The target was phosphopantetheine adenylyltransferase from Lactobacillaceae, with the sequence MTTRIAVFPGSFDPLTNGHLDIIERASAMFDQVIVAVATNTGKKPLFTLDEKLTMIQGVVTKLPNVTVQAISGLTVDFMHQVHAQFIIRGLRNAQDFEFERDIANMNHTLATDVESVFLLARPENAQISSSILKEIAHFDGDVAPFVPSEILAQLQTKMAEKNE

The starting design was a 72-residue minibinder with the sequence GPREVAARVLEAQKRGDADRTRDYLTQLLRMASGTKEGMRAFLLVYQPARNDDEDALADQGEKVADILEREQ

In silico complex, binder last:
């Protein structure tokens, strides 16, 4: 009860500068932050789970209270396993809020001891999404402004492979 | 019904209409919120962290519709 543990769930396919901004800000607000990488996405991801975990771990090594784990079931069930109380989500716009509010209400109904905390995306990150990033890369656009440098080479390599 | 809404999600996604895709997913979400079983099914398919990947969200609508129709 004295340790405040937050979970930041996502597909992170790949982690973007928008995600990293949220992680850094959450790491300053909570005792521990767990970046929870969803594995049951229903579509074929751009990166394998092991690739995602490795890349994210490399990006967050400078944040001593941040860890990365894969999850395959409900976020709230994972939170009970690790004694976490807070779900962190980023909001880029009003549509994100409406969807995330409804998800938060579902999660709270399933686990009344879980609170959802929302951080507003900074303006420079509000247009970043994994889908937009993949589209830019597919047409050989410059994705460097949108991803951490540790991920950029892997993203460029992966997109070159898919274009073949 | 849920199947009709799921079809609208996919149609909106195919034409690049992200706002409508999210609106129809919200409708499907609200249909699922009537029971804990529906909520669990929706959340397992549409984990909350996936809202920045609209393509993945749209592909899962039929699975959610199947579950909701089975529970009725």
């Amino acid at each position: 009860m004295t340790t405040r543990i937050a979970v930041f769930p996502g597909s992170f396919d790949p982690l973007t500068n928008g995600h990293l901004d949220i992680i850094e800000r959450a790491s300053a607000m909570f005792d521990q932050v767990i970046v929870a990488v969803a594995t049951n996405t229903g579509k074929k991801p751009l990166f394998t789970l092991d690739e995602k975990l490795t890349m994210i771990q490399g990006v967050v090594t400078k944040l001593p209270n941040v860890t990365v784990q894969a999850i395959s079931g409900l976020t709230v069930d994972f939170m009970h396993q690790v004694h976490a109380q807070f779900i962190i989500r980023g909001l880029r716009n009003a549509q994100d809020f409406e969807f995330e509010r409804d998800i938060a209400n579902m999660n709270h109904t399933l686990a009344t001891d879980v609170e959802s905390v929302f951080l507003l995306a900074r303006p420079e990150n509000a247009q970043i999404s994994s889908s937009i990033l993949k589209e830019i890369a597919h047409f050989d656009g410059d994705v460097a402004p949108f991803v951490p440098s540790e991920i950029l080479a892997q993203l460029q390599t992966k997109m070159a492979e898919k274009n073949e | 019904g849920p199947r009709e809404v799921a079809a609208r999600v996919l149609e909106a996604q195919k034409r690049g209409d992200a706002d409508r895709t999210r609106d129809y997913l919200t409708q499907l979400l609200r249909m699922a919120s009537g029971t804990k079983e529906g909520m669990r099914a929706f959340l397992l398919v549409y984990q909350p962290a996936r809202n920045d990947d609209e393509d993945a969200l749209a592909d899962q609508g039929e699975k959610v519709a199947d579950i909701l129709e089975r529970e009725q």

The site combined a helical stretch of the target, from Gln95 to Leu110, with loops around Ser11, Thr41 and Leu74. The binder faced it mainly with helices 2 and 3. Nothing was measured in the laboratory: structures and outcomes alike were computed.

The first mutant combined Arg40Gly, Phe42His and Leu44Met in helix 3 with Asp53Glu in the following loop. Arg40 had paired with target Asp77, Phe42 had rested on target Phe99, Ile103 and Met106, and Leu44 on Gly73 and Leu74, while Asp53 grazed target Ser131. Carrying these mutations, the binder was severely impaired in predicted binding relative to the parent sequence. It could not be placed reliably, perhaps because a salt bridge and hydrophobic packing were disturbed together.

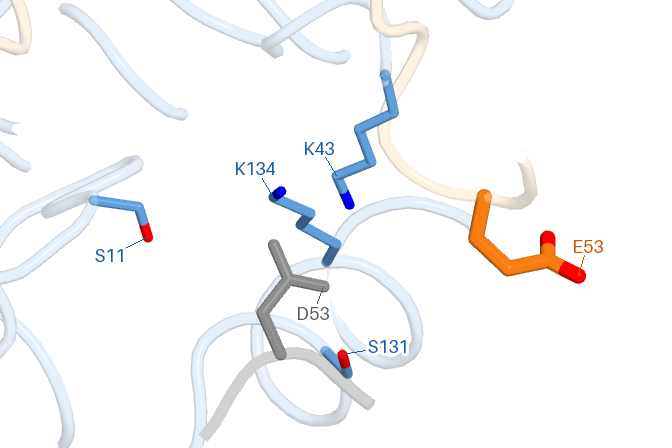
Asp53Glu, overlaid on the parent's pose near target Ser131 and Lys134, with the old side chain gray, the new one orange and target residues blue. Throughout, dashed lines are the polar contacts of just the one model drawn; a bond that most other predictions lack is treated as absent in the text.

Thr26Lys, Leu43Lys, Ala49Trp and Asp53Thr came next. Only Leu43 had packed substantially, against target Ile103 and Met106. The set yielded a binder expected to grip far less firmly than the parent sequence. No dependable complex emerged, and a charge on that hydrophobic surface was one plausible cause.

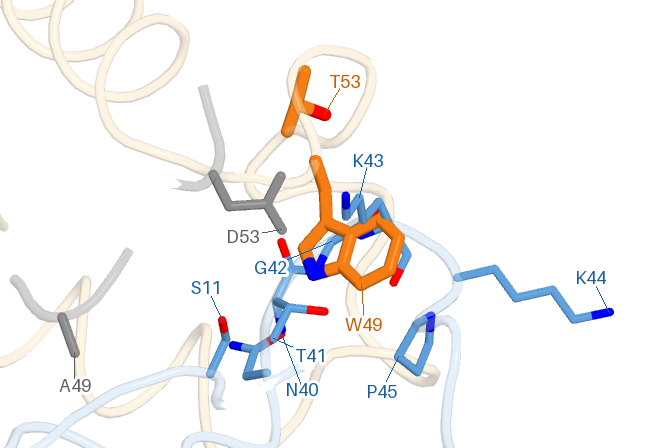
Ala49Trp and Asp53Thr, overlaid on the parent's pose near target Ser11 and Asn40 to Pro45.

Leu29Val and Leu43Asn were joined by Gln47Ala and Asn51Met. Leu29, in helix 2, had lain against target Phe99, Asp102 and Met106 and Leu43 against Ile103 and Met106; the other two made glancing contacts. According to the structural model, the mutations greatly decreased binding. The pose was uncertain, but shortening one leucine and making the other polar probably left the target's helix poorly covered.

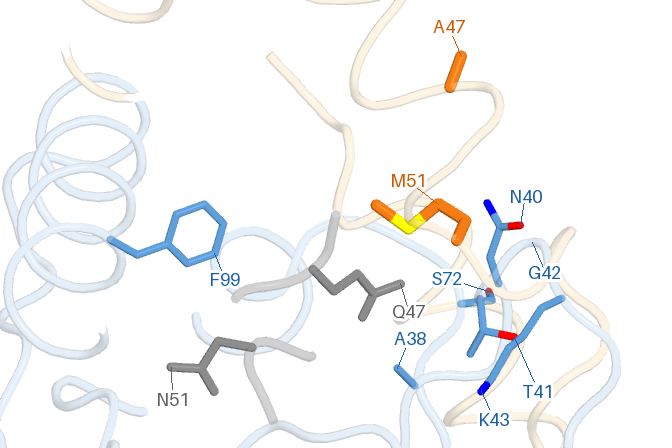
Asn51Met and Gln47Ala, overlaid on the parent's pose near target Ala38, Asn40 and Ser72.

Met39Arg replaced a helix 3 residue nestled against target Met106, Thr109 and Leu110. The binder bearing it was predicted to stick worse than the parent sequence. No trustworthy arrangement was found; this largely nonpolar patch presumably suited methionine better than a charged guanidinium group.

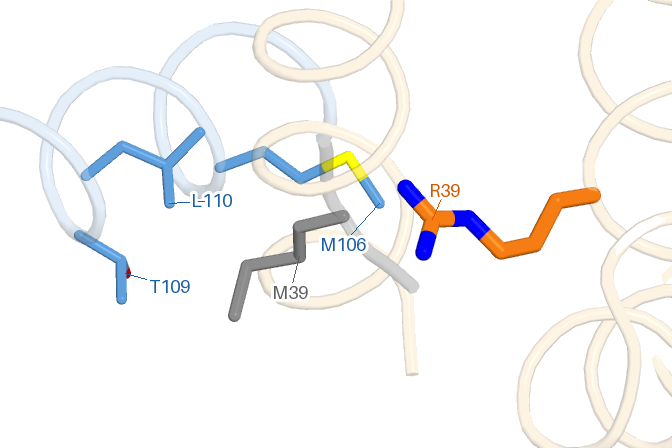
Met39Arg, overlaid on the parent's pose beside target Met106, Thr109 and Leu110.

Another mutant carried Leu29Lys, Met39Phe, Arg40Trp and Asp55His. Leu29 and Met39 had shared target Met106, Arg40 had contacted target Leu74, Leu110 and Asp77, and Asp55 had no stable partner. Modelled binding was severely impaired. Without a credible pose, the added charge, extra bulk and forfeited salt bridge all remained possible causes.

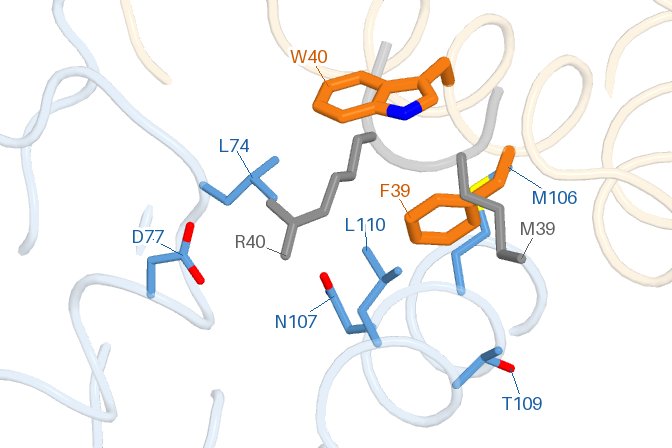
Arg40Trp and Met39Phe, overlaid on the parent's pose near target Leu74, Asp77, Met106 and Leu110.

Asp52Pro altered a loop residue that hydrogen-bonded to target His19 and, backbone to backbone, to Ser130. It yielded a binder with a weaker computed grip than the parent sequence. Its placement was unreliable, but proline lacks both a carboxylate and an amide hydrogen and could have disrupted either bond.

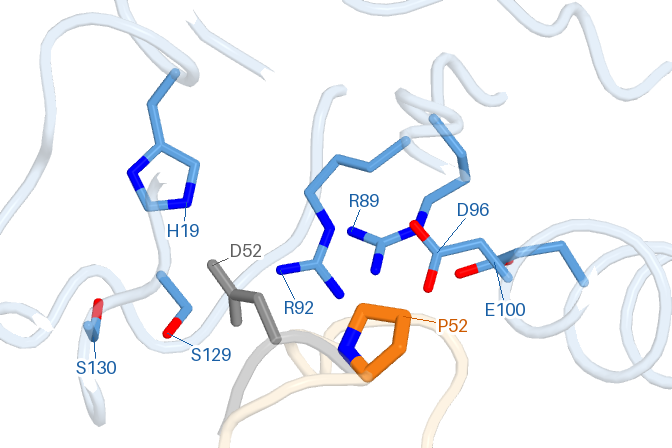
Asp52Pro near target His19, Ser129 and Ser130.

Gln13Phe, Asp23Ala, Gly38Ala and Arg50Asp were introduced together. The first three positions had no lasting target contact, and Arg50, in helix 3, brushed target Arg89. According to the model, the mutations increased binding, and this mutant became the parent sequence. Asp50 hydrogen-bonded to target Ser11, His19 and the backbone of Phe12. These bonds and the removal of a positive charge near Arg89 offered a likely explanation, although the alanines may also have steadied their helices.

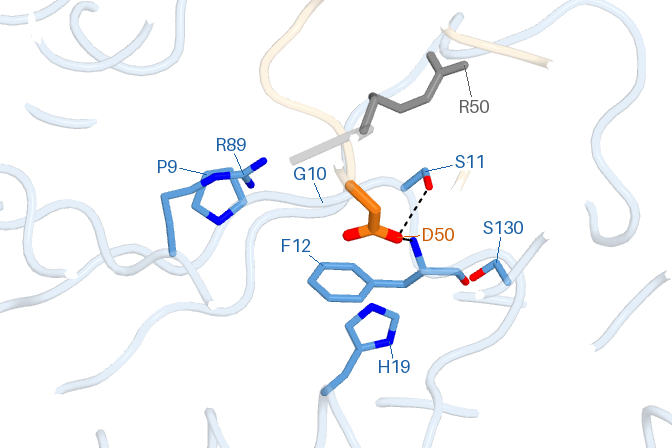
Arg50Asp among target Ser11, Phe12, His19 and Arg89.

Leu43Ile, Gln47Met, Asp52Ala and Gln60Glu followed. Leu43 had packed against target Ile103 and Met106, and Asp52 had hydrogen-bonded to target Ser130 and Ser131; the glutamines made only light contact. This binder was predicted to stick far worse than the parent sequence and had no well-defined pose. Altered branching at position 43 or the missing carboxylate at 52 may have contributed.

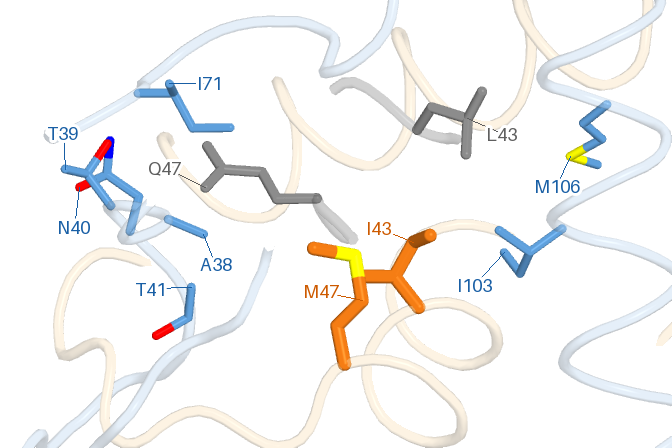
Gln47Met and Leu43Ile, overlaid on the parent's pose near target Ala38, Thr41, Ile103 and Met106.

Gln27Arg changed a helix 2 residue with no persistent target contact. Carrying it, the binder was essentially unchanged in predicted binding, and the parent sequence was retained. The arginine also found no partner, and new packing of binder Ala56 on target Lys43 brought no evident benefit.

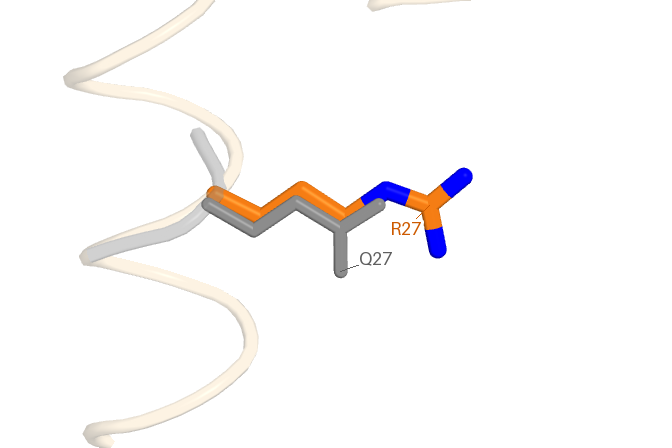
Gln27Arg, with no target residue close enough to draw.

Leu29Lys was then tested alone, replacing a leucine that covered target Phe99, Asp102, Ile103 and Met106. It yielded a binder expected to grip less firmly than the parent sequence. The lysine formed a salt bridge with Asp102 but lost Phe99 and Ile103, while binder Arg30 lost its own bridge to Asp102. Despite contacts gained along helix 3, nonpolar packing had apparently been sacrificed merely to exchange one ion pair for another.

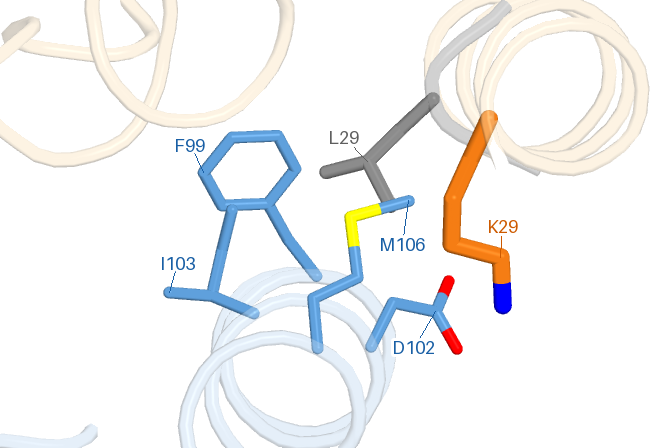
Leu29Lys against target Phe99, Asp102, Ile103 and Met106.

Arg22Lys, Arg40Glu, Phe42Leu and Tyr46Ala formed the next mutant. Arg22 had paired with target Asp96, Arg40 had lain on target Leu74 and Leu110, and the two aromatic residues had covered target Phe99, Ile103 and Met106 between them. In the model, binding decreased sharply. No convincing complex formed, possibly because both rings were gone and an acid had been brought near target Asp77.

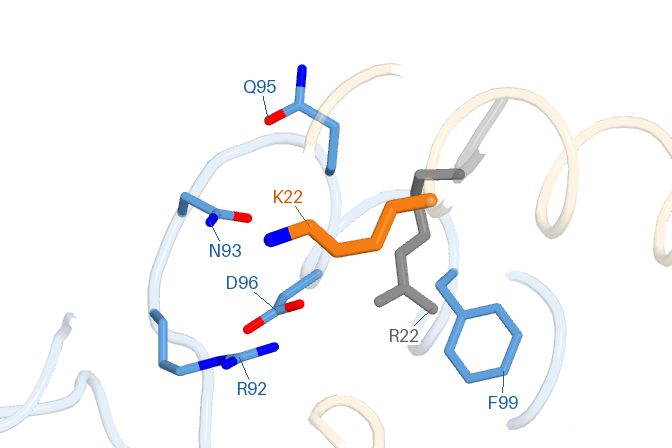
Arg22Lys near target Arg92, Asp96 and Phe99.

Leu29Ala, Arg30Gln, Ala32Ser and Ala49Glu were also combined. Leu29 had packed on the target's helix and Arg30 had paired with its Asp102, while Ala32 skimmed target Met106 and Ala49 touched Thr41 and Arg89. This binder was predicted to stick worse than the parent sequence. Its position was unresolved, though the decline was consistent with a need for nonpolar bulk at position 29.

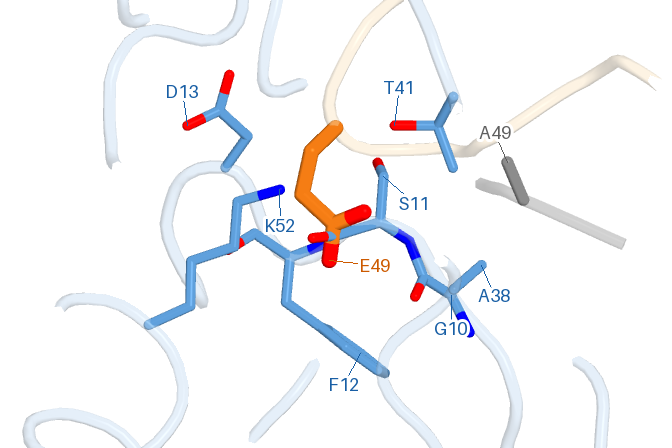
Ala49Glu, overlaid on the parent's pose near target Ser11, Asp13 and Thr41.

Arg22Tyr and Leu25Gln were accompanied by Gln47Asp and Ala56Gly. Arg22 and Leu25 had both rested on target Phe99, with Arg22 also bridging to Asp96; the others were marginal contacts. Computed binding was about unchanged, and the parent sequence stayed. Tyr22 hydrogen-bonded to target Arg92 and Asp96, and both it and Gln25 packed on Phe99, suggesting that the old roles were adequately filled.

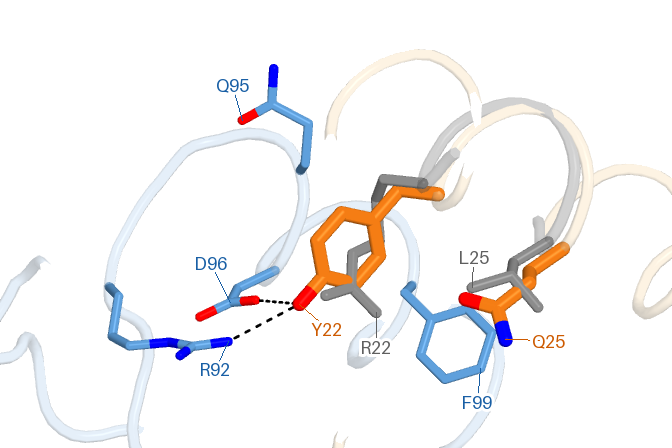
Arg22Tyr and Leu25Gln beside target Arg92, Gln95, Asp96 and Phe99.

Pro48Ala changed a residue within helix 3 that lightly touched target Pro9, Gly10, Thr75 and Arg89. It yielded a binder predicted to grip far more firmly, which became the parent sequence. Ala48 made no steady contact, but the pose shifted. Binder Phe42 gained target Ile103, Leu43 reached target Asn107, and Tyr46 hydrogen-bonded to target Arg89, while Leu29 left Ile103 and Arg30 lost its salt bridge. Since proline interrupts helical hydrogen bonding, alanine probably allowed a more regular helix that seated its neighbours better.

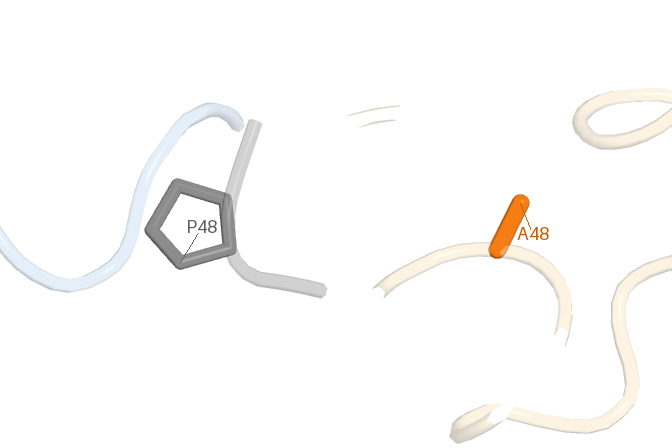
Pro48Ala, with the old binder overlaid on the new pose and no target residue close enough to draw.

Asn51Phe replaced a helix 3 residue that now hydrogen-bonded to target Ser11 and Asn40 and packed on Ala38. According to the model, it greatly decreased binding. The pose moved, the ring settled against target Asp96, Phe99 and Glu100, and binder Tyr46 lost its bonds to target Arg89 and Glu100. The small polar niche seemed unable to accept a phenyl ring.

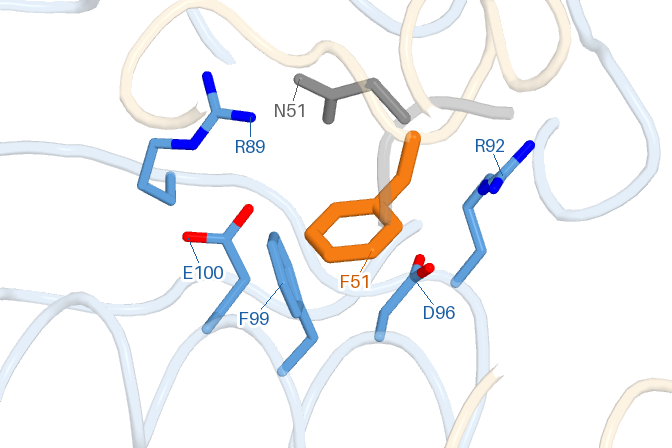
Asn51Phe near target Asp96, Phe99 and Glu100, with the old binder overlaid on the new pose.

Arg22Val, Asp50Trp, Asp52Tyr and Glu54Gln came together. Arg22 and Asp50 had formed salt bridges with target Asp96 and Arg89, respectively, whereas Asp52 made slight contact and Glu54 none. The binder bearing them was expected to stick far worse than the parent sequence. In a shifted pose, Val22 lost contact, Trp50 merely leaned on Arg89, and Tyr52 lay on target Gly42 and Lys43. The new contacts apparently could not offset the two lost ion pairs.

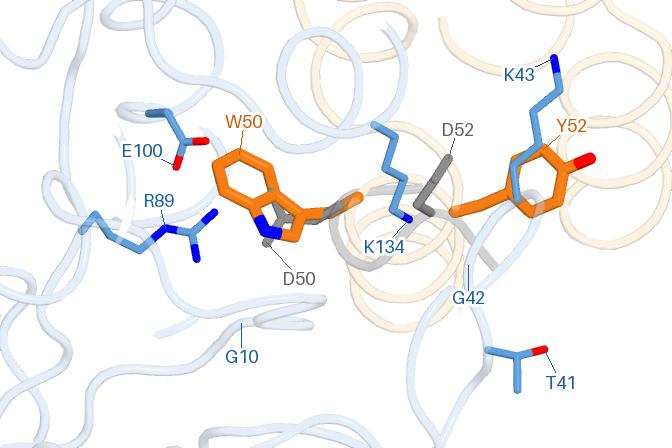
Asp52Tyr and Asp50Trp near target Gly42, Lys43 and Arg89.

Arg22Tyr was next combined with Phe42Trp, Asn51Asp and Asp52Asn. Arg22 had paired with target Asp96, Phe42 had covered target Ile103 and Met106, Asn51 had bonded to the target's loops, and Asp52 was peripheral. Predicted binding was severely impaired relative to the parent sequence. Trp42 kept both partners, but Tyr22 retained only target Phe99, Asp51 lost its hydrogen bonds, and binder Gln47 lost a bond to target Thr75. Aspartate cannot donate a hydrogen bond as the asparagine amide can, which may have been part of the cause.

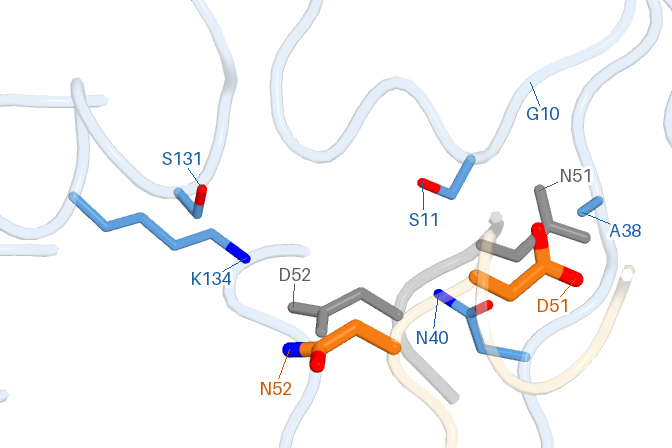
Asn51Asp and Asp52Asn near target Ser11, Ala38, Asn40 and Ser131.

Ser33Gly removed a helix 2 side chain that just reached target Met106. It yielded a binder modelled to grip about as firmly as the parent sequence, which was retained. Glycine kept the same faint contact, so the hydroxyl seemed dispensable.

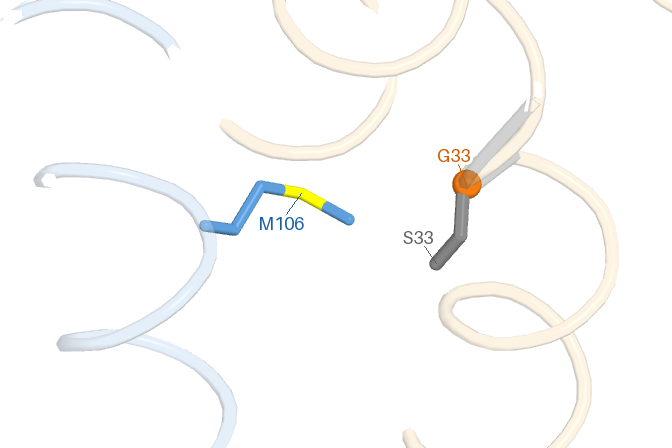
Ser33Gly beside target Met106.

The best design thus carried Gln13Phe, Asp23Ala, Gly38Ala, Pro48Ala and Arg50Asp, and was confidently predicted to bind far better than the starting design. Its sequence was GPREVAARVLEAFKRGDADRTRAYLTQLLRMASGTKEAMRAFLLVYQAADNDDEDALADQGEKVADILEREQ

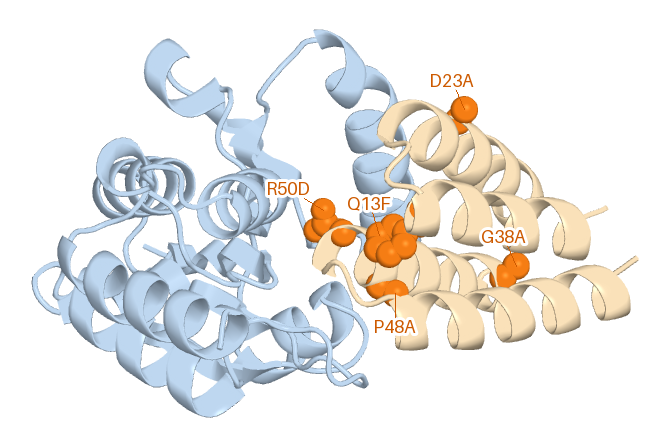
The final complex, with the target pale blue, the binder pale orange and side chains differing from the start shown as orange spheres.

Overall, the predictions favored nonpolar cover for target Phe99, Ile103, Met106 and Leu110, supplied by binder Leu29, Met39, Phe42, Leu43 and Tyr46, with Leu44 on target Leu74. Around this core they favored matched polar partners: binder Arg22 for target Asp96, Arg40 for Asp77, Asp50 and the Tyr46 hydroxyl for Arg89, Gln47 for Thr75, and the small amide of Asn51 for the Ser11 backbone. Many of these preferences were inferred from combined mutations. Single mutations argued more directly against positive charge at binder positions 29 and 39, a bulky ring at 51 and proline at 52, and the one large predicted gain came from replacing the proline within helix 3 with alanine.